# Nanobody design against a TubC N-terminal docking domain-containing protein

The site on this Pseudomonadaceae target, a TubC N-terminal docking domain-containing protein, poses a mixed chemical problem. Strand backbone, aliphatic side chains and tryptophan rings lie among several arginines, so a binder must cover nonpolar surface while leaving charges and hydrogen-bonding groups paired or in water.

Target sequence: MAAIDYLREQGLTAQRVGSRVRLKPKGLITEDVRQYVKKHRLVLLAELAANDGEARRMSWKVIRDGRALCTMIGEPTTYHEAQEIARWRWPDAEILEN

Starting nanobody: DVQLVESGGGLVQPGGSLRLSCAASGFTFRNYALSWFRQAPGKEREFIGAIDLRYGMMYYADSEKGRFTISRDNSKNTLYLQMNSLRPEDTAVYYCAAGTLGRRFTADEVDYWGQGTLVTVSS

Folding the sequences together gives this model.
Amino acid sequence: MAAIDYLREQGLTAQRVGSRVRLKPKGLITEDVRQYVKKHRLVLLAELAANDGEARRMSWKVIRDGRALCTMIGEPTTYHEAQEIARWRWPDAEILEN
Amino acid sequence: DVQLVESGGGLVQPGGSLRLSCAASGFTFRNYALSWFRQAPGKEREFIGAIDLRYGMMYYADSEKGRFTISRDNSKNTLYLQMNSLRPEDTAVYYCAAGTLGRRFTADEVDYWGQGTLVTVSS
């Protein structure tokens, strides 16, 4: 089992930001999660790099019903992370690189 | 009670800059966003952009081409709108709003409105 699977079981998504692992949503980050990330930081970074494959971008166009709804901006995410964030608010959203 | 108080509006020349502030108080829900809207004379309220409170993501109307920047300070309850390269078409009452980001960013999905602050862009 990959080291990241524990985080996913806690309902968290993880992304590589430089030499750090960033977790979302912050409300689900427990002390056990923090200790786990500290202990496994290097293997988590390796798994994120190996399994991510996609460029990280700060800006994404959100599309609903074939129309541009807005531009979403934040910390760098992969396409799939960004799609997850957009679809939490709008389940039918598609995203495009901006 | 939730209160939203805008400030920073005024008269500015074309090409100028202005920074609006919105002091939010009361409470926040995790699925809420703090937003800016504007209403030009004779028009409906138009979405400018928002910051969601769950992910901290910023959302900008597609019509905004980088002249306006939304930010929130570390106190978490003050929203800013930095407006640059202002044009006469930007003349409007600017409103701070709180609520969920609806299906189309329409004003009828806002739960709380501020009083608005007038921005006039004229020579």

The structures and binding effects described here may be plausible, but all are computed, not measured.

In the starting model, the binder's CDR2 and adjoining framework pair with the target strand at T71 and I73, while CDR3 lies against target R89 and W90. Each variant is made from, and compared with, the best design so far, called the incumbent. All substitutions are in the binder.

1. M57→L with Y59→M makes predicted binding much weaker. In the incumbent, binder M57 rests on target M72, I73 and G74, and binder Y59 covers target C70, M72 and W90. The variant cannot be placed reliably on the target. This suggests that side-chain shape matters here as well as hydrophobicity, though neither substitution is isolated.

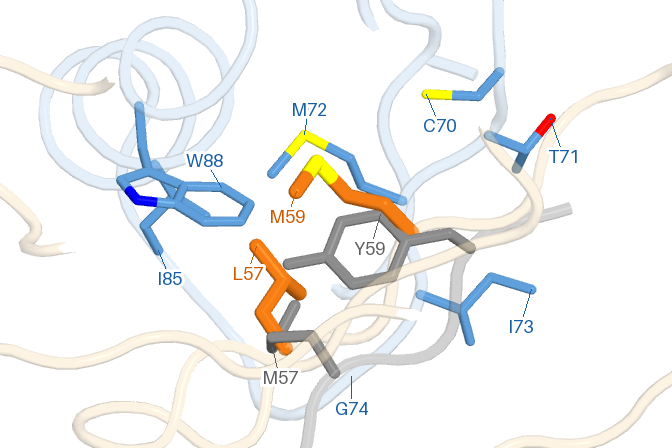
M57→L and Y59→M beside target C70 to G74, I85 and W88, with old side chains gray, new ones orange and target residues blue. Only one of the repeated predictions is pictured each time, with dashes for its possible hydrogen bonds; only those that persist from model to model count as bonds in the text.

2. R30→D with R104→W is predicted to be advantageous. Position 30 in CDR1 makes no lasting contact in either form. Position 104 in CDR3 trades a salt bridge to target D65 for packing against target R89 and W90, and binder R103 no longer sits near the like charge of target R64. An indole and a less positive binder may both suit this arginine-rich surface. Both substitutions are carried forward.

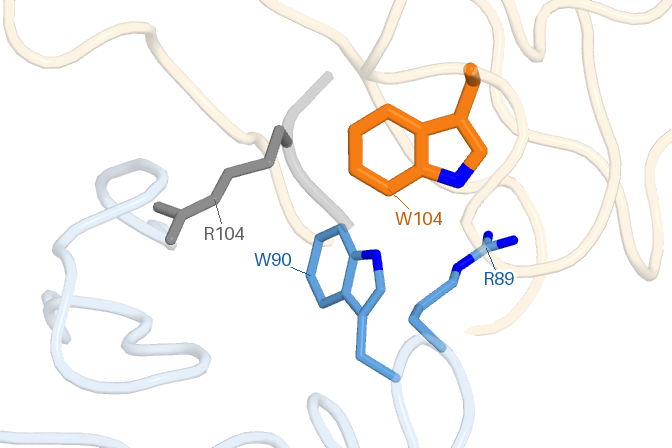
R104→W beside target R89 and W90, with the old binder laid onto the new pose.

3. With D52→L, predicted binding is weaker. The CDR2 aspartate lies against target R89, whereas leucine finds no steady partner, and nearby binder R54 and Y55 lose contact with target W88 and I85, respectively. A small acidic group probably suits the arginine better than a hydrocarbon does. D52 stays.

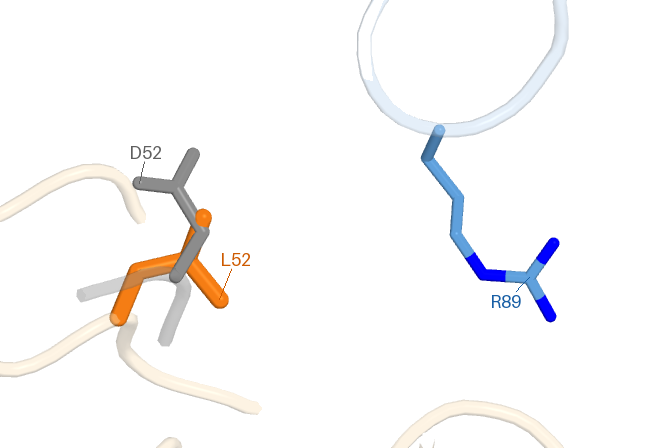
D52→L beside target R89.

4. Y32→F and R54→Y together leave predicted binding about the same. Position 32 loses a backbone hydrogen bond with target R89, and position 54 moves from target W88 to P25. The new packing may offset the losses, or those contacts may contribute little. The incumbent is retained.

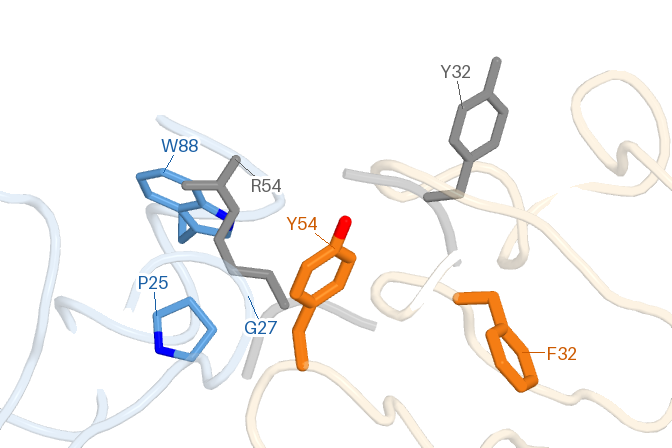
R54→Y and Y32→F with target P25, G27 and W88.

5. L101→V is predicted to be damaging. Valine touches target W88, but the backbone hydrogen bond between position 101 and target R89 disappears, as does the packing of binder W104 on target W90. The shorter, β-branched residue may fit poorly in this particular arrangement of CDR3, and it is not kept.

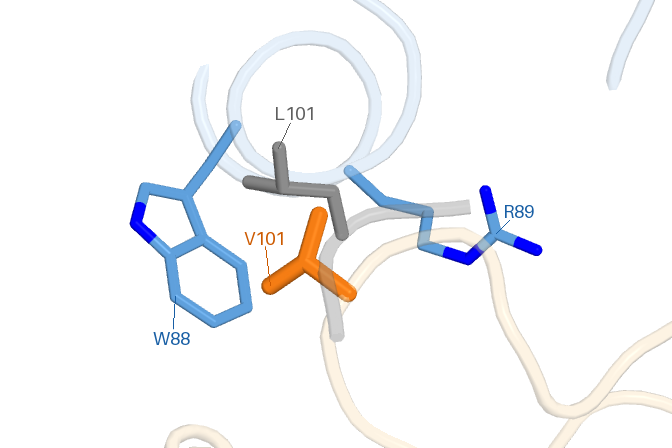
L101→V beside target W88 and R89.

6. The pair Y55→E and L101→F is predicted to be tolerated, with no clear gain. The pose shifts: position 55 leaves target I85 and W88 for target R20, and F101 has no persistent contact. Target R89 loses its hydrogen bond with position 101 but gains one with binder G102, plus a salt bridge to binder E109, which may compensate. Neither substitution is adopted.

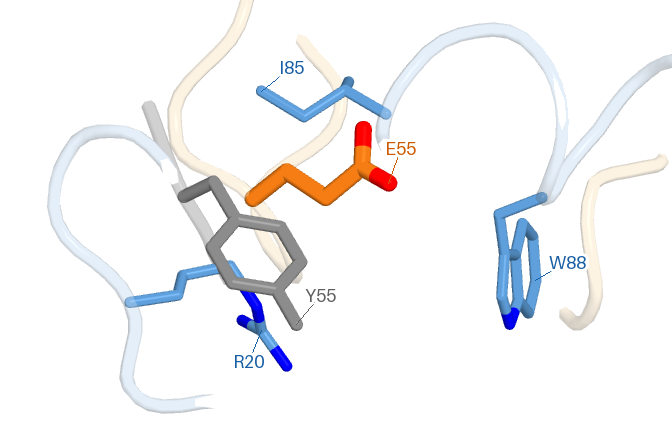
Y55→E with target R20, I85 and W88, the old binder superposed on the new pose.

7. Combining Y55→V with G102→R gives stronger predicted binding. Valine only grazes target I85, where tyrosine covered both I85 and W88. At position 102, a glycine that scarcely reached the target becomes an arginine that lies against target W88 and R89 and forms backbone-mediated hydrogen bonds with both. Binder E109 also pairs with target R89. The contacts point toward the arginine as the source of the gain, but its effect is not isolated. Both substitutions join the incumbent.

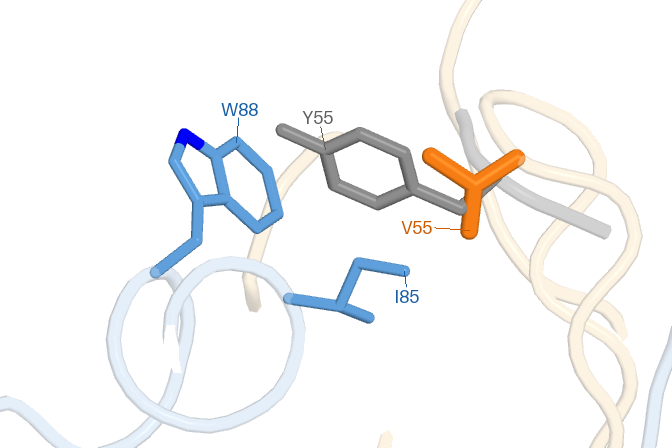
Y55→V beside target I85 and W88.

8. Predicted binding is essentially unchanged by T100→S. Neither residue engages the target steadily, so the threonine methyl appears dispensable, although binder R102 stops packing against target R89. The incumbent keeps T100.

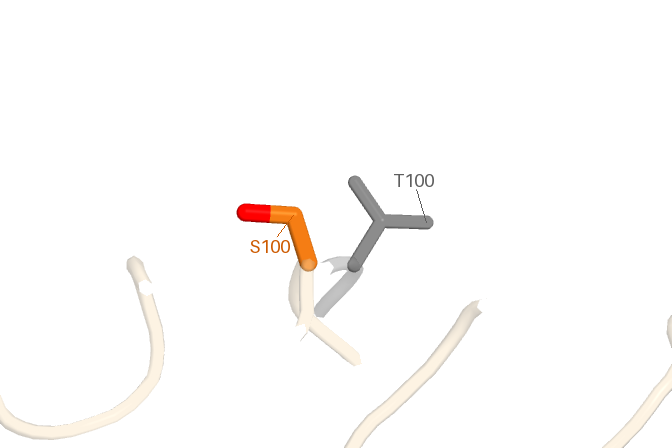
T100→S, with no target residue near enough to draw.

9. M58→T together with T100→S is predicted to be tolerated. Position 100 again has no steady contact, and threonine at 58 preserves the main-chain hydrogen bond to target I73. That bond does not involve the side chain, which probably explains why methionine can be replaced despite some lost packing by its neighbors. The incumbent stands.

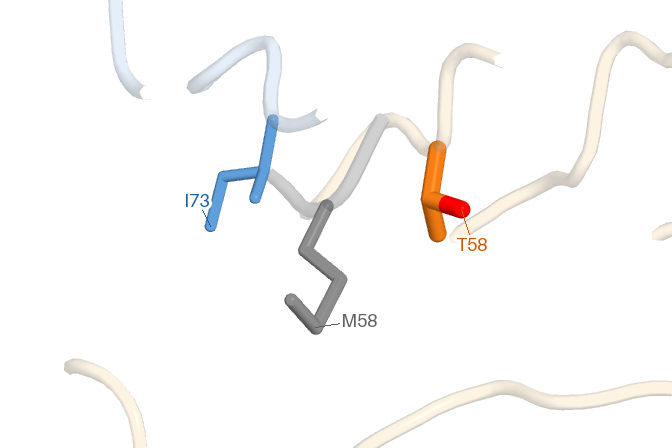
M58→T beside target I73.

10. For R54→Y with F105→T, predicted binding is weaker. Position 54 gives up target W88 and gains no replacement. Binder F105 spans target L69, C70 and W90, whereas threonine reaches only W90. Since R54→Y is tolerated in variant 4, loss of the phenyl ring is the likelier cause, although the backgrounds differ. Both are discarded.

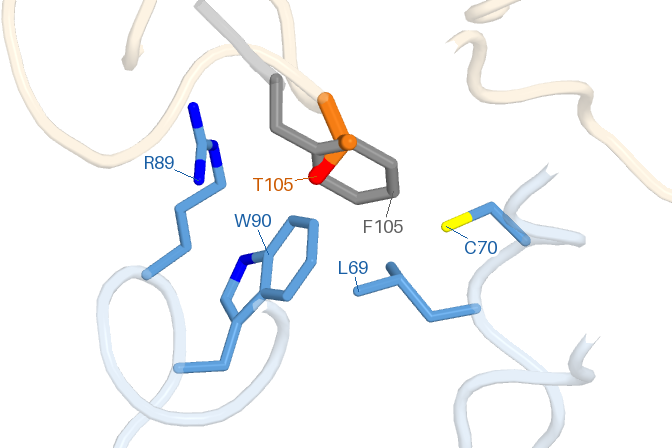
F105→T among target L69, C70, R89 and W90.

11. M57→Y is predicted to be damaging. Tyrosine keeps methionine's contacts with target M72, I73 and G74, adds target I85, and hydrogen-bonds to the backbone of target E75. These contacts do not explain the result, a reminder that touching more residues need not help. M57 remains.

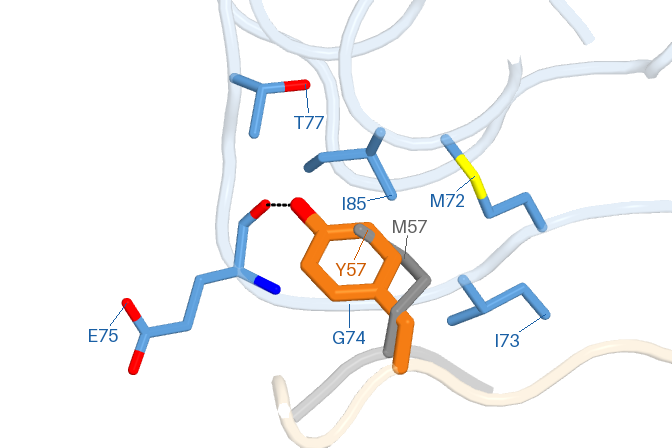
M57→Y with target M72 to E75, T77 and I85.

12. Pairing M58→I with R102→T yields weaker predicted binding. Isoleucine maintains the main-chain bond to target I73. Threonine touches target W90 but loses the arginine's packing and hydrogen bonds at target W88 and R89, and binder E109 loses its salt bridge. The shorter reach at 102 is a plausible cause, though position 58 may contribute. Neither is kept.

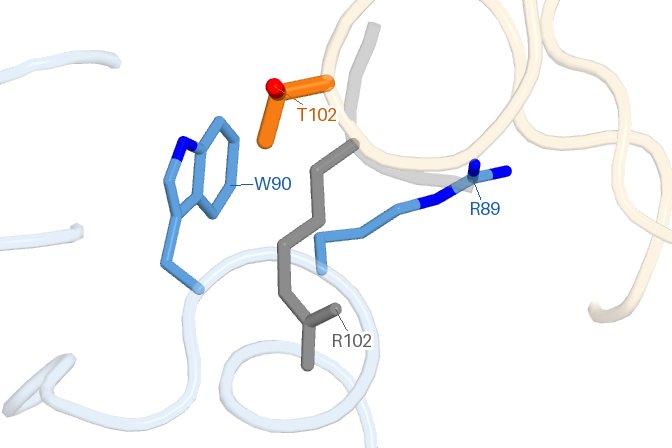
R102→T beside target R89 and W90, with the old binder overlaid on the new pose.

13. M57→G is predicted to be severely damaging. Methionine's packing across target M72, I73 and G74 shrinks to a glancing contact with I73. This single substitution suggests that the patch needs a side chain to cover it, and glycine may also loosen the binder's paired strand. The incumbent is unchanged.

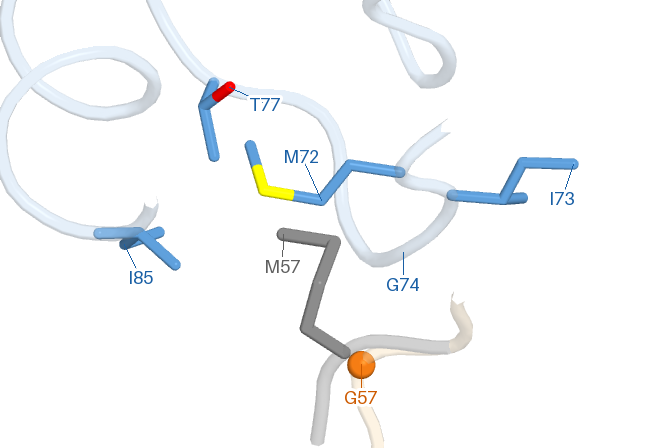
M57→G with target M72, I73, G74, T77 and I85.

14. With M58→G and Y59→G, predicted binding is far weaker. The incumbent uses these positions to bond with the backbone of target I73 and to cover target C70, M72 and W90, while the variant has no dependable modelled pose. Both variants that replace Y59 end this way, which implicates its ring without isolating it. The pair is dropped.

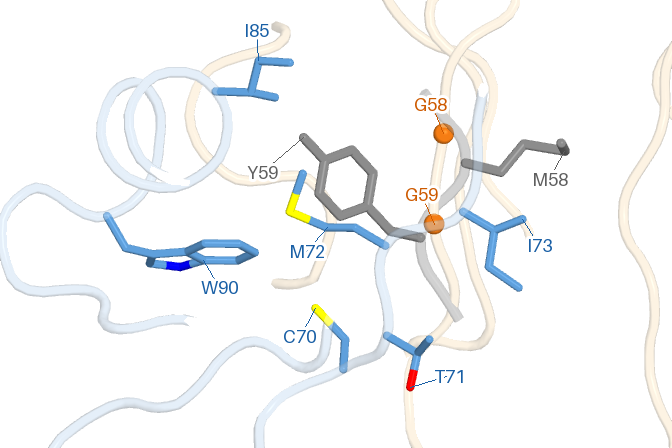
M58→G and Y59→G laid onto the earlier pose, with target C70 to I73, I85 and W90.

15. G99→I makes predicted binding stronger. Glycine has no steady contact, whereas I99 takes part in a backbone hydrogen bond with target R89. The pose shifts so that binder D52 forms a salt bridge with that arginine and binder L101 packs against it, while binder R102 releases target W88. Binder D62 also gains a hydrogen bond to the backbone of target T71. Isoleucine probably acts indirectly, by restricting the shape of CDR3. This variant becomes the incumbent.

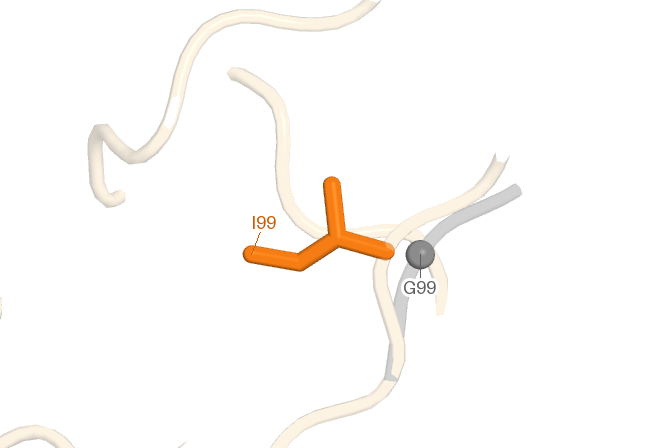
G99→I, with the old binder laid onto the new pose and no target residue close enough to draw.

16. N31→D plus W104→D is predicted to be damaging. Position 31 loses its faint contact with target W88 and R89. Binder W104, which now lies on target R64, R67 and L69, gives way to an aspartate that pairs with target R64 and hydrogen-bonds to target W90. Binder L101 and R102 also lose contacts. As in variant 2, the design with tryptophan fares better than one with a salt bridge, suggesting that broad packing is worth more here. Neither substitution is retained.

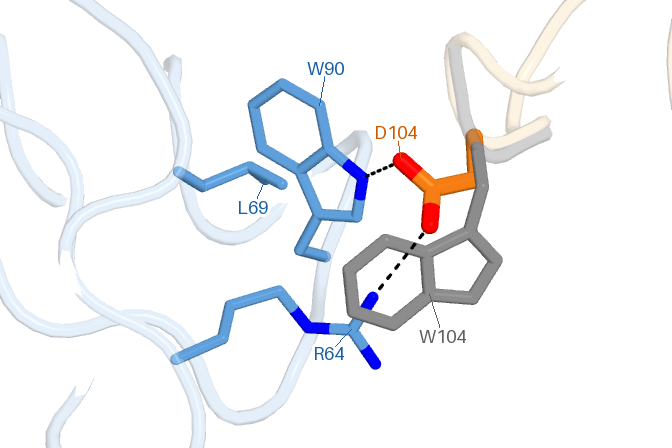
W104→D with target R64, L69 and W90, the old binder superposed on the new pose.

17. M57→F with L101→V leaves predicted binding about level. Phenylalanine covers the same target residues as methionine (M72, I73, G74 and I85) and adds T77. Valine, like leucine, rests on target W88 and R89. The contrast with variant 5 may reflect the rearranged CDR3 or compensation by F57. The incumbent stays.

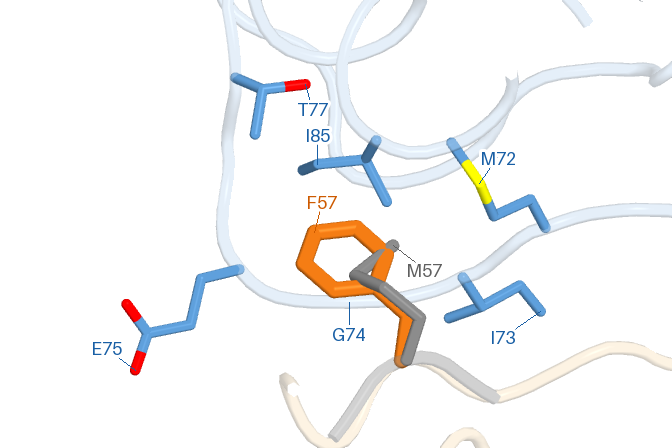
M57→F with target M72 to E75, T77 and I85.

The best design overall is variant 15, which carries R30→D, Y55→V, G99→I, G102→R and R104→W. Its predicted binding is much stronger than that of the starting nanobody, and its interface is modelled with confidence.

Final sequence: DVQLVESGGGLVQPGGSLRLSCAASGFTFDNYALSWFRQAPGKEREFIGAIDLRVGMMYYADSEKGRFTISRDNSKNTLYLQMNSLRPEDTAVYYCAAITLRRWFTADEVDYWGQGTLVTVSS

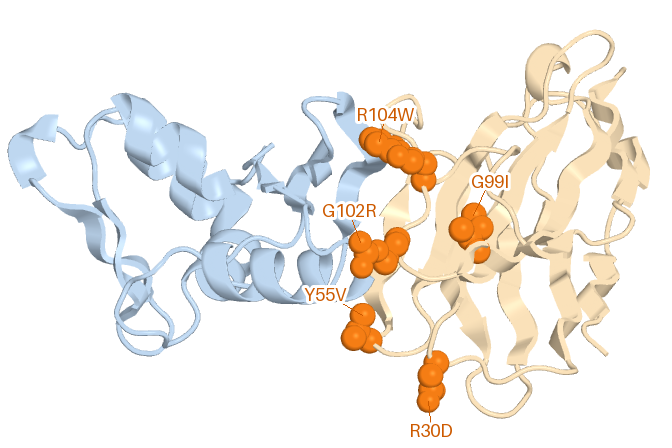
The whole final complex, with the target pale blue, the binder pale orange and side chains that differ from the start as orange spheres.

## What the target wants from a binder

The predictions favor a binder that pairs its backbone at positions 58 and 60 with target I73 and T71, and covers the adjacent nonpolar surface with Y59 and a large hydrophobic residue at 57. Methionine serves at 57, and phenylalanine is tolerated alongside L101→V.

Around target R89, they favor an acidic binder residue at 52 and isoleucine over glycine at 99. They also favor a long arginine at 102 and aromatic rings at 104 and 105, near target L69, although these preferences and that for Y59 rest on paired substitutions. Binder positions 55, 58 and 100 allow some variation.

The predictions disfavor glycine or tyrosine at 57, leucine at 52, and designs that lose the rings at 59, 104 or 105. Valine at 101 is a risk whose predicted cost appears to depend on the rest of the design.